# Antibody substitutions against a bacterial thioredoxin family protein

Target, a bacterial thioredoxin family protein: MNKNKLRIELLLASPPTGKCQKLLNMVESIKDEVDRDVKLDVYFAGSSNTKTPSEGYKKAVRSKRIRIPASFVNGEKFSEKKIPKKEDFINKISQY

Starting antibody Fv, with heavy (HC) and light (LC) chains each numbered sequentially: VH: QVQLVQSGAEVKKPGSSVKVSCKASGGTFSDYTISWVRQAPGQGLEWMGGISVYFDLANYAQKFQGRVTITADESSAYMELSSLRSEDTAVYYCATIYDSQNHPTIAYWGQGTLVTVSS VL: DIQMTQSPSTLSASVGDRVTITCRASQNIGNSLAWYQQKPGKAPNLLIYKASKLQTGVPSRFSGSGSGTEFTLTISSLQPDDLATYYCQQSFDIFTFGQGTKVEVK

Backbone model:
């Protein structure tokens, strides 16, 4: 009954650094591997866009303490500063 | 809808420094990332660096590391270039970054500031 | 930093000609490449992003191809309005521009 819809949000530097690119590449790979309907929204800090951030993303960014790069799964912060292992990211996704 | 207004043209002597300002309007300044791009007369574009205002996070091109400092206050970003040489004569632009379907692009350019370095 | 090399530096072509501009990266950048058009006295305009995706409002005679280290901008039938300088720009690790290609219309 769960539609397996997922939203992944990434907060990256603007322009992205190599660390940011590593996280983005990892998530793109995960999106291609999982049998889920994944919406990936990438936010380059301070860039104009037409996306509507999740409430959890907005709350985390408003605190001014979040460290880049950061990731969110269904509006819940999953990582910041350090790039998570791919297997840990996949395990987090399975909880939804 | 963001507008970027830069400080006026400057004439500088070799060895001195210049600080160009870039004021953003049409939104909350802390929400912007300001990039600095220069273009010498008849030459190409060079990205110098930029700052994410909210996070106070600056990055620089290797060519300018050590000579450029990019900062921001409540309403403006600043680019300071030191140890000026004649080859630093250029128009200096500030610009914001636009997200083109998860691809960062440079958009919304200021009017440019001509800096002339002559002895 | 990642170096971007464009060729040719200048080219002259007639209206209707197919024009090809190349851009080479000093390392693999995947598809993290954009093309800009700049007309004299104006700020650059985005043409292509993600190596091959056409920006909204850009004429369909413009196309981009390539990935990894080698990229191409093609104008299928050159028009007088295409008189400009064209720049590639990588976004894989910060930004770096190519040196530009000036296109003249005969």
């Amino acid at each position: 009954m769960n539609k397996n819809k997922l939203r992944i949000e990434l907060l990256l530097a603007s322009p992205p650094t190599g660390k940011c690119q590593k996280l983005l590449n990892m998530v793109e790979s995960i999106k291609d591997e999982v049998d889920r309907d994944v919406k990936l929204d990438v936010y380059f800090a301070g860039s104009s866009n037409t996306k509507t951030p999740s409430e959890g993303y907005k709350k985390a960014v408003r605190s001014k303490r979040i460290r880049i790069p950061a990731s969110f799964v269904n509006g819940e912060k999953f990582s910041e500063k350090k790039i998570p292992k791919k297997e840990d990211f996949i395990n987090k996704i399975s909880q939804y | 809808q963001v507008q970027l207004v830069q400080s006026g043209a400057e004439v500088k002597k070799p060895g001195s420094s210049v600080k160009v300002s870039c004021k953003a309007s049409g939104g909350t300044f802390s929400d912007y990332t300001i990039s600095w791009v220069r273009q010498a007369p008849g030459q190409g574009l060079e990205w110098m660096g930029g700052i994410s205002v909210y996070f106070d996070l600056a990055n620089y091109a290797q060519k300018f590391q050590g000579r450029v400092t990019i900062t921001a206050d409540e309403s403006s970003a600043y680019m300071e270039l030191s140890s000026l040489r004649s080859e630093d004569t250029a128009v200096y632009y500030c610009a914001t970054i636009y997200d083109s379907q998860n691809h960062p692009t440079i958009a919304y350019w200021g009017q440019g500031t001509l800096v002339t370095v002559s002895s | 930093d990642i170096q971007m090399t464009q060729s040719p530096s200048t080219l002259s072509a007639s209206v209707g000609d197919r024009v090809t501009i190349t851009c080479r990266a000093s390392q693999n950048i995947g598809n993290s490449l954009a093309w800009y058009q700049q007309k004299p006295g104006k700020a650059p305009n985005l043409l292509i992003y993600k190596a091959s995706k056409l920006q909204t409002g850009v004429p369909s005679r413009f196309s981009g191809s390539g990935s990894g280290t080698e990229f191409t901008l093609t104008i299928s039938s050159l028009q007088p309005d295409d008189l400009a300088t064209y720049y590639c720009q990588q976004s894989f690790d910060i930004f770096t521009f190519g040196q530009g290609t000036k296109v003249e219309v005969k």

All structures and binding effects here are computed predictions, not laboratory measurements.

## HC Y32T

What does a smaller side chain in CDR-H1 do to the starting design, our first template?

The mutant ranks about the same, so the template stays. Tyrosine and threonine both only graze target G46, suggesting that the ring contributes little.

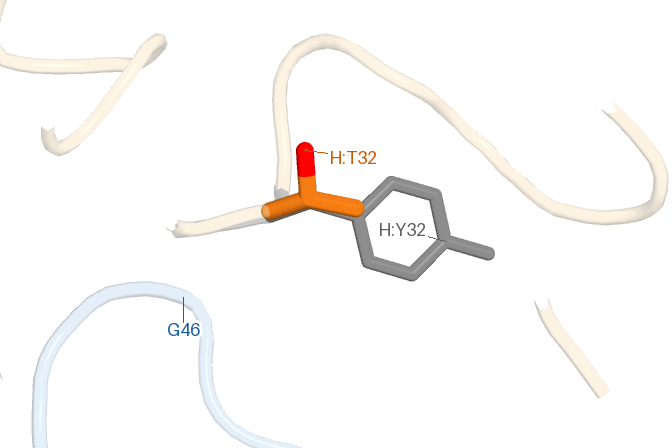
HC Y32T beside target G46, with the old side chain gray, the new one orange and target residues blue. Each close-up shows one of several predicted models, with close polar atoms joined by dashes; a bond that most other predictions lack is treated as absent in the text.

## LC D93W

How does tryptophan fare in place of this CDR-L3 aspartate?

It is predicted to bind far worse and is dropped. Tryptophan still lies against target G18 but loses aspartate's hydrogen bond to that backbone, and HC I97 leaves target S14. A small polar group seems to suit this spot better than a bulky ring.

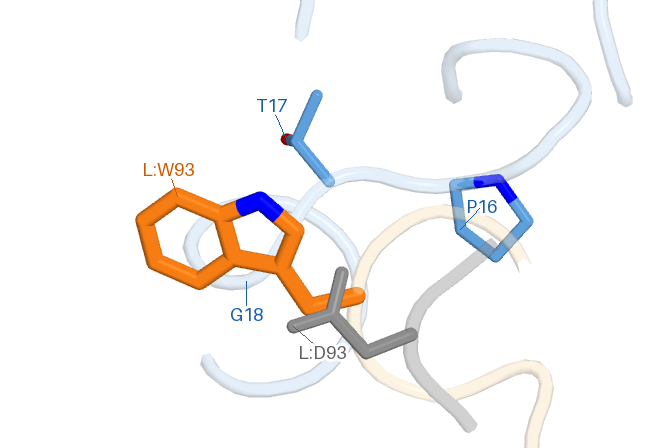
LC D93W with target P16, T17 and G18.

## HC Y108R

Does a positive charge at the end of CDR-H3 matter?

The ranking hardly moves, and the template is unchanged. Tyrosine only brushes target S48, and arginine finds no lasting partner. Contacts shift in CDR-H1 and CDR-H2, with gains apparently offsetting losses.

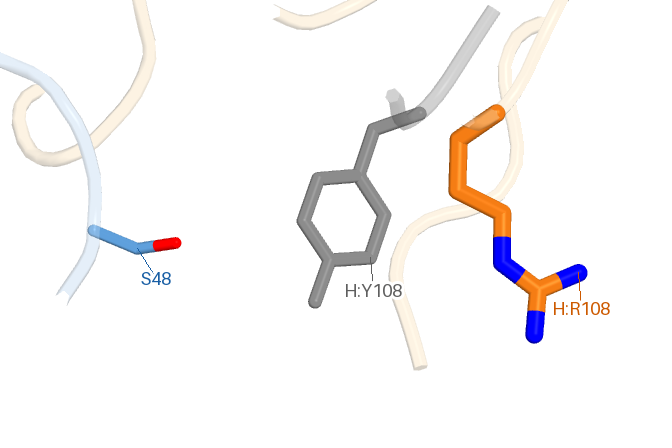
HC Y108R with target S48.

## LC S32D

What follows when a CDR-L1 serine becomes acidic?

The mutant ranks worse and is set aside. Either residue makes only glancing contact with target Q21, so local contacts explain little. The backbone hydrogen bond between HC I97 and target S48 disappears, hinting at an indirect effect.

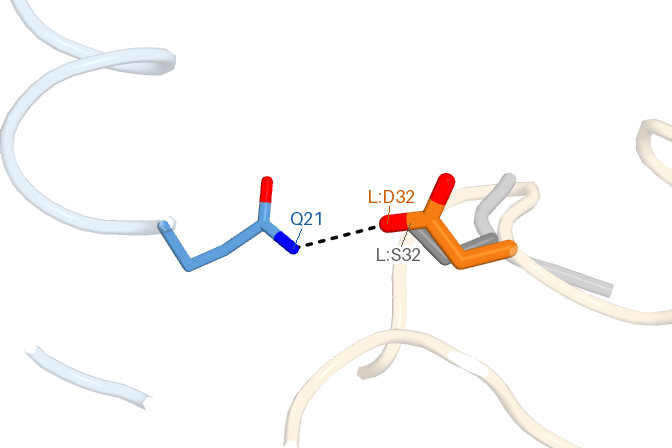
LC S32D with target Q21.

## LC F92L

How does leucine compare with phenylalanine in CDR-L3?

Leucine is predicted to be harmful, so phenylalanine stays. Both rest against target Q21, but a flat ring may cover the glutamine better. Elsewhere, CDR-H1 gains contacts, while HC F55 leaves target I68 and HC I97 loses its bond to target S48.

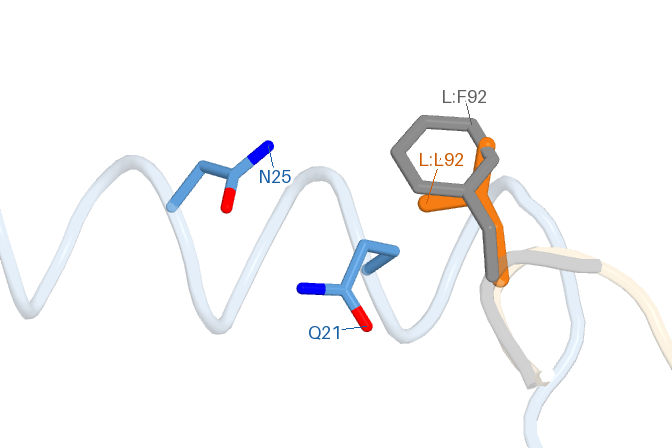
LC F92L with target Q21 and N25.

## HC P104K

What happens when lysine replaces the CDR-H3 proline?

This mutant ranks far worse and is discarded. Proline nestles against target P16 and F44, whereas the lysine mutant cannot be placed reliably on the target. Losing a compact, rigid, nonpolar residue may unsettle both the loop and its fit.

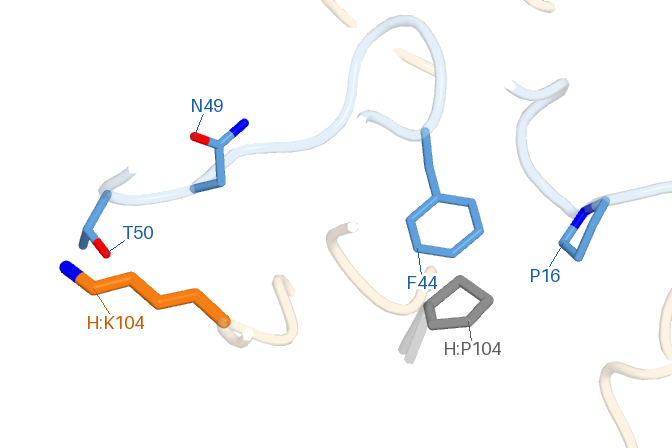
HC P104K, laid onto the template's pose, with target P16, F44, N49 and T50.

## LC G30Q

What comes of giving this CDR-L1 glycine a polar side chain?

Predicted binding improves, and the mutant becomes the template. Glycine has no stable contact, while glutamine reaches a target helix and hydrogen-bonds to N25. This pairing of amides probably outweighs the lost bond between HC N102 and the target V42 backbone.

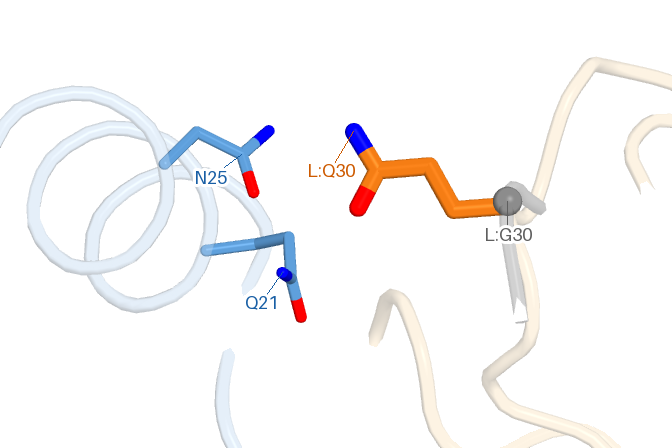
LC G30Q with target Q21 and N25.

## HC Y54F

How much does this CDR-H2 hydroxyl matter?

Removing it is predicted to be harmless but no help, so tyrosine stays. Phenylalanine gives up hydrogen bonding to the backbone of target V61 and R62, yet keeps contact with V61 and K64 and adds packing on R62. The ring appears to be enough.

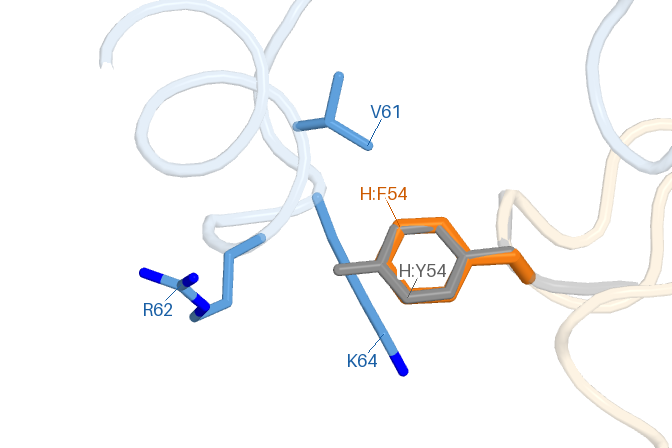
HC Y54F with target V61, R62 and K64.

## HC P104F

How does an aromatic residue fare in place of the CDR-H3 proline?

It is predicted to bind far worse, and proline remains. Phenylalanine still meets target P16 and F44, but despite some new contacts elsewhere, HC T33 loses its hold on target G46 and HC Y54 its bond to target R62. Together with lysine, this suggests that proline's size or rigidity matters beyond hydrophobicity.

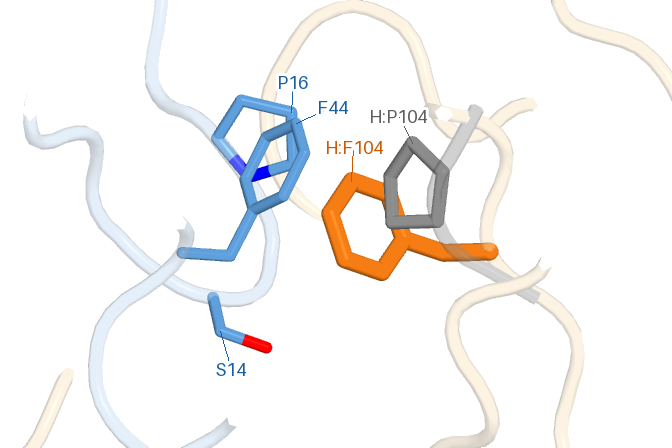
HC P104F with target S14, P16 and F44.

## HC N59W

What does extra bulk do at this CDR-H2 position?

The mutant falls far below the template and is dropped. Asparagine skims target P15 and T17, whereas tryptophan presses on A13. HC N102 regains its bond to target V42, but HC I97 loses contact with target S47 and HC D99 its backbone bond to S48. The large ring may shift how the antibody sits.

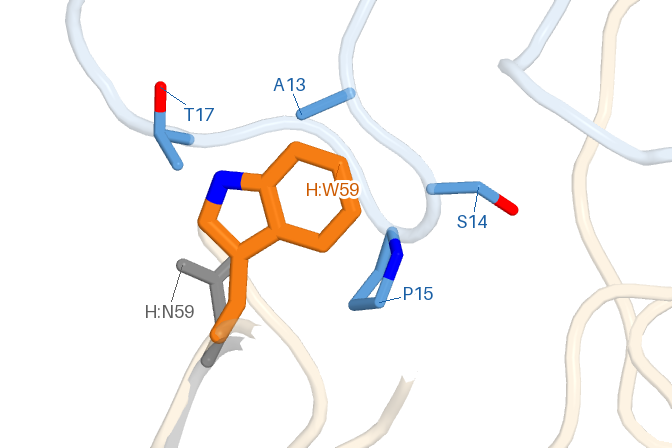
HC N59W with target A13, S14, P15 and T17.

## LC D93L

What if the CDR-L3 aspartate becomes a nonpolar residue of similar size?

The substitution is predicted to be harmful and is not kept. Leucine retains contact with target T17 but neither touches nor hydrogen-bonds to G18, and CDR-H3 loses some packing. Tryptophan lacks the same bond, so an acceptor for this backbone probably matters.

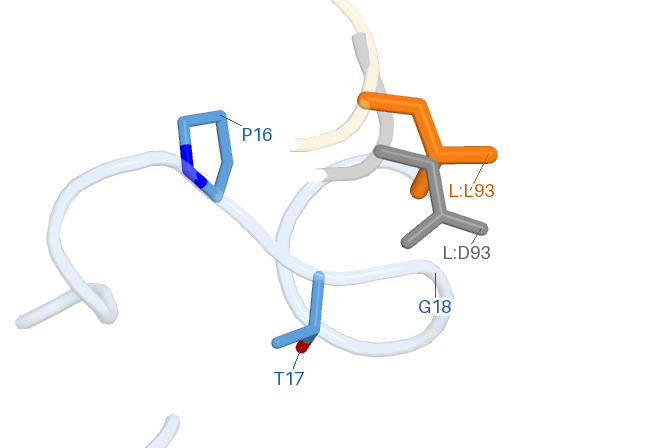
LC D93L with target P16, T17 and G18.

## HC D99S

How does a neutral serine compare with aspartate in CDR-H3?

Serine ranks worse, leaving the template as it is. It still touches target F44 but loses the salt bridge to K51, the backbone bond to S48 and the packing on N49. The missing charge pair is a likely cause, though neighboring HC I97 and P104 also lose contacts.

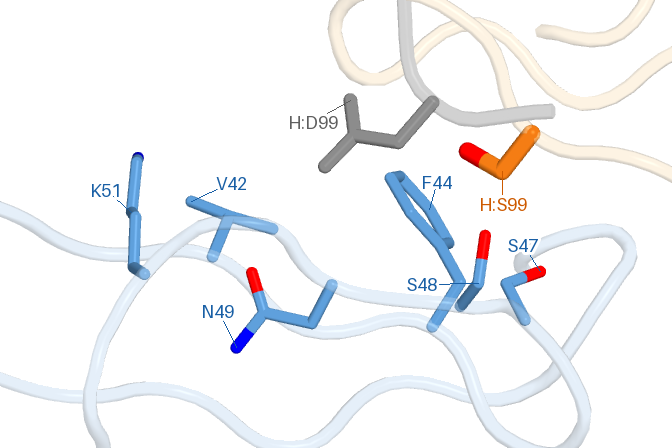
HC D99S with target V42, F44, S47, S48, N49 and K51.

## LC I94L

Does moving a side-chain branch in CDR-L3 make a difference?

The mutant ranks better and is the new template. Leucine keeps the backbone hydrogen bond to target P16 and adds packing on P15 and T17, probably because its shape follows this loop more closely. HC F55 and L57 also gain contacts with target L11 and I68, respectively, while CDR-H3 loosens around target S47 to N49.

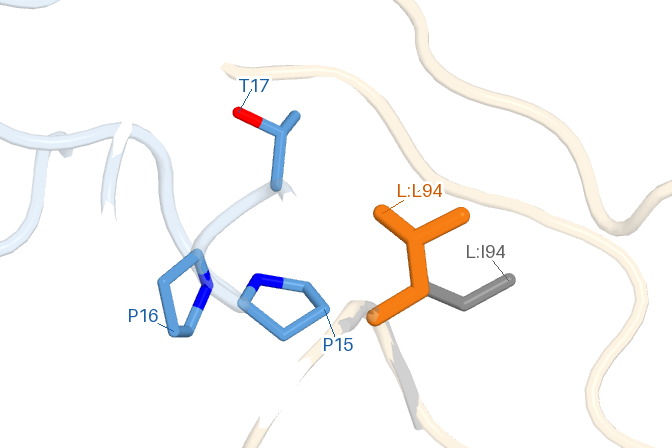
LC I94L with target P15, P16 and T17.

## LC L94G

And if that side chain is removed altogether?

Predicted binding is far worse, so leucine stays. The backbone bond to target P16 survives, but packing on P15 and T17 goes, as do the new CDR-H2 contacts. CDR-H3 recovers some contacts, apparently too little to compensate. Glycine may also make CDR-L3 more flexible.

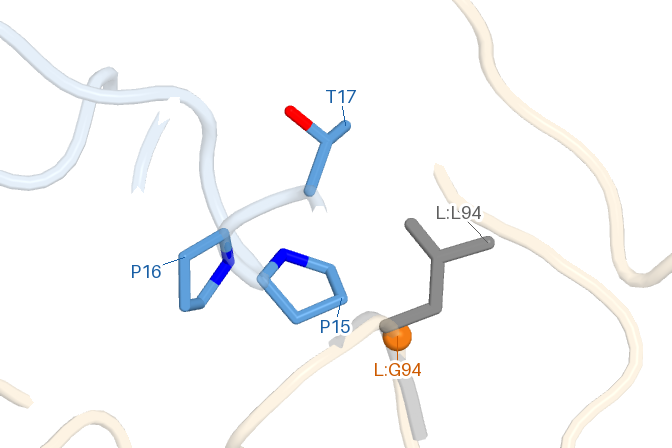
LC L94G with target P15, P16 and T17.

## HC Y32L

What does leucine do in place of the CDR-H1 tyrosine?

It ranks level with the template and is not adopted. Like tyrosine and threonine, it only brushes target G46, so this position seems tolerant.

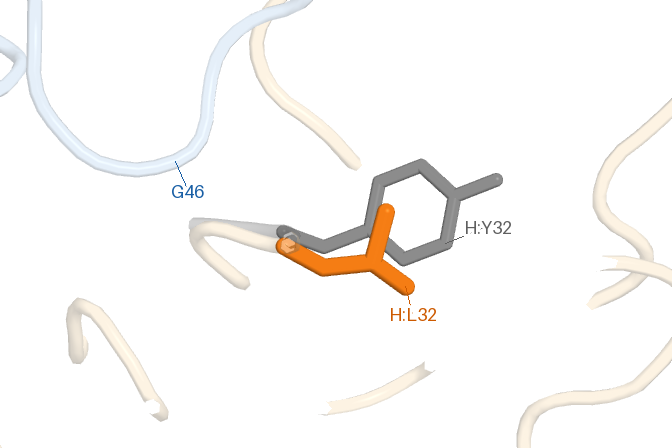
HC Y32L with target G46.

## LC F92Y

What is the effect of adding a hydroxyl to this CDR-L3 ring?

The substitution is predicted to be helpful and joins the template. Tyrosine keeps the packing on target Q21 and adds a hydrogen bond to N25, although LC D93 loses its packing on target G18. Given the leucine result, the ring seems to supply the fit and the hydroxyl the gain.

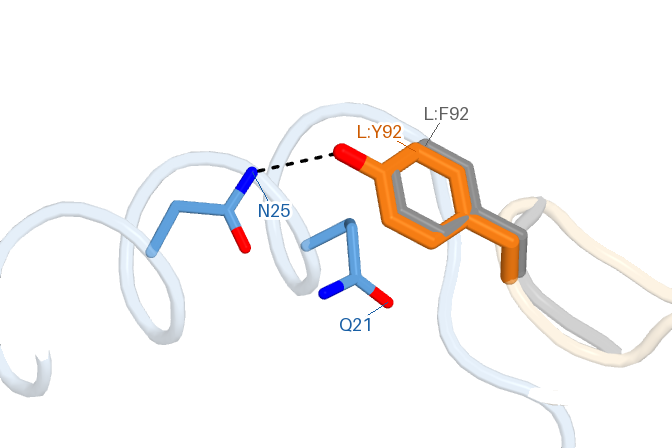
LC F92Y with target Q21 and N25.

## HC T33G

How does glycine fare in place of this CDR-H1 threonine?

The mutant ranks worse, so threonine is retained. The backbone bond to target G46 persists, but packing on S14 and G46 and the hydrogen bond to the A45 backbone vanish. HC S52 picks up contacts with target S14 and A45, yet seemingly cannot replace a small polar side chain that bridges these loops.

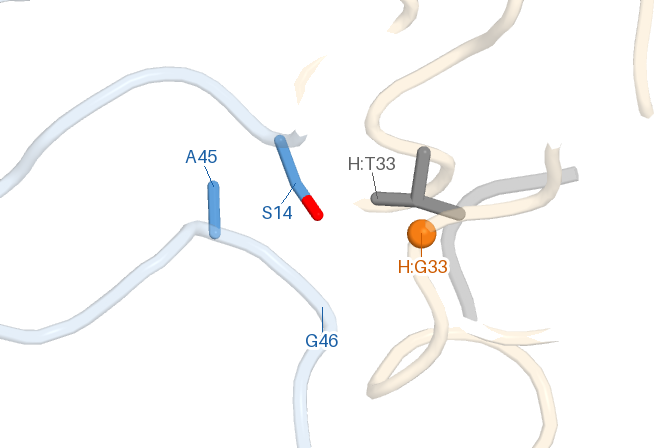
HC T33G with target S14, A45 and G46.

## What this target wants from a binder

The best design carries LC G30Q/F92Y/I94L, ranks far better than the start and has a confidently predicted interface: VH: QVQLVQSGAEVKKPGSSVKVSCKASGGTFSDYTISWVRQAPGQGLEWMGGISVYFDLANYAQKFQGRVTITADESSAYMELSSLRSEDTAVYYCATIYDSQNHPTIAYWGQGTLVTVSS VL: DIQMTQSPSTLSASVGDRVTITCRASQNIQNSLAWYQQKPGKAPNLLIYKASKLQTGVPSRFSGSGSGTEFTLTISSLQPDDLATYYCQQSYDLFTFGQGTKVEVK

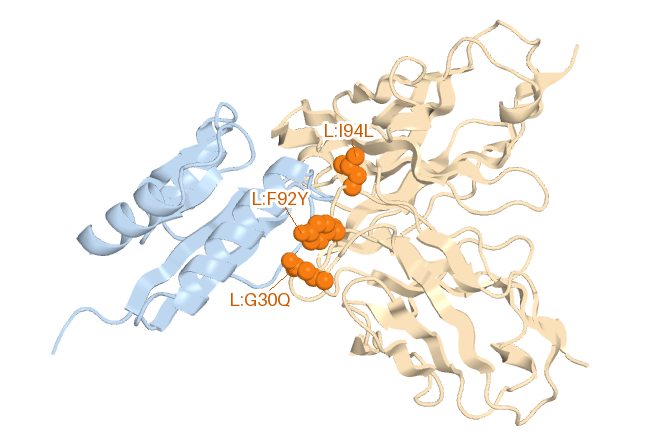
The whole final complex, with the target pale blue, the binder pale orange and side chains that differ from the start as orange spheres.

Along the target loop from S14 to G18, the predictions favor leucine at LC 94 against P15 and T17, and aspartate at LC 93 to accept a backbone hydrogen bond. HC W47 and LC F95 also cover target P15, though neither was varied. On the nearby helix, they favor an aromatic ring at LC 92 over target Q21, with LC Y92 and Q30 both hydrogen-bonding to target N25.

On the heavy chain, they favor a small polar threonine at HC 33 beside target A45 and G46, an acid at HC 99 facing target K51, and proline at HC 104 against target F44. Either tyrosine or phenylalanine serves at HC 54, near target V61 and K64, while the unvaried HC F55 and L57 supply nonpolar contact with target I68. HC 32 and 108 tolerate the substitutions tried.

The predictions disfavor tryptophan at HC 59, nonpolar replacements at LC 93, lysine or phenylalanine at HC 104, and aspartate at LC 32. They also disfavor losing the ring at LC 92, the charge at HC 99, or the side chain at HC 33 or LC 94.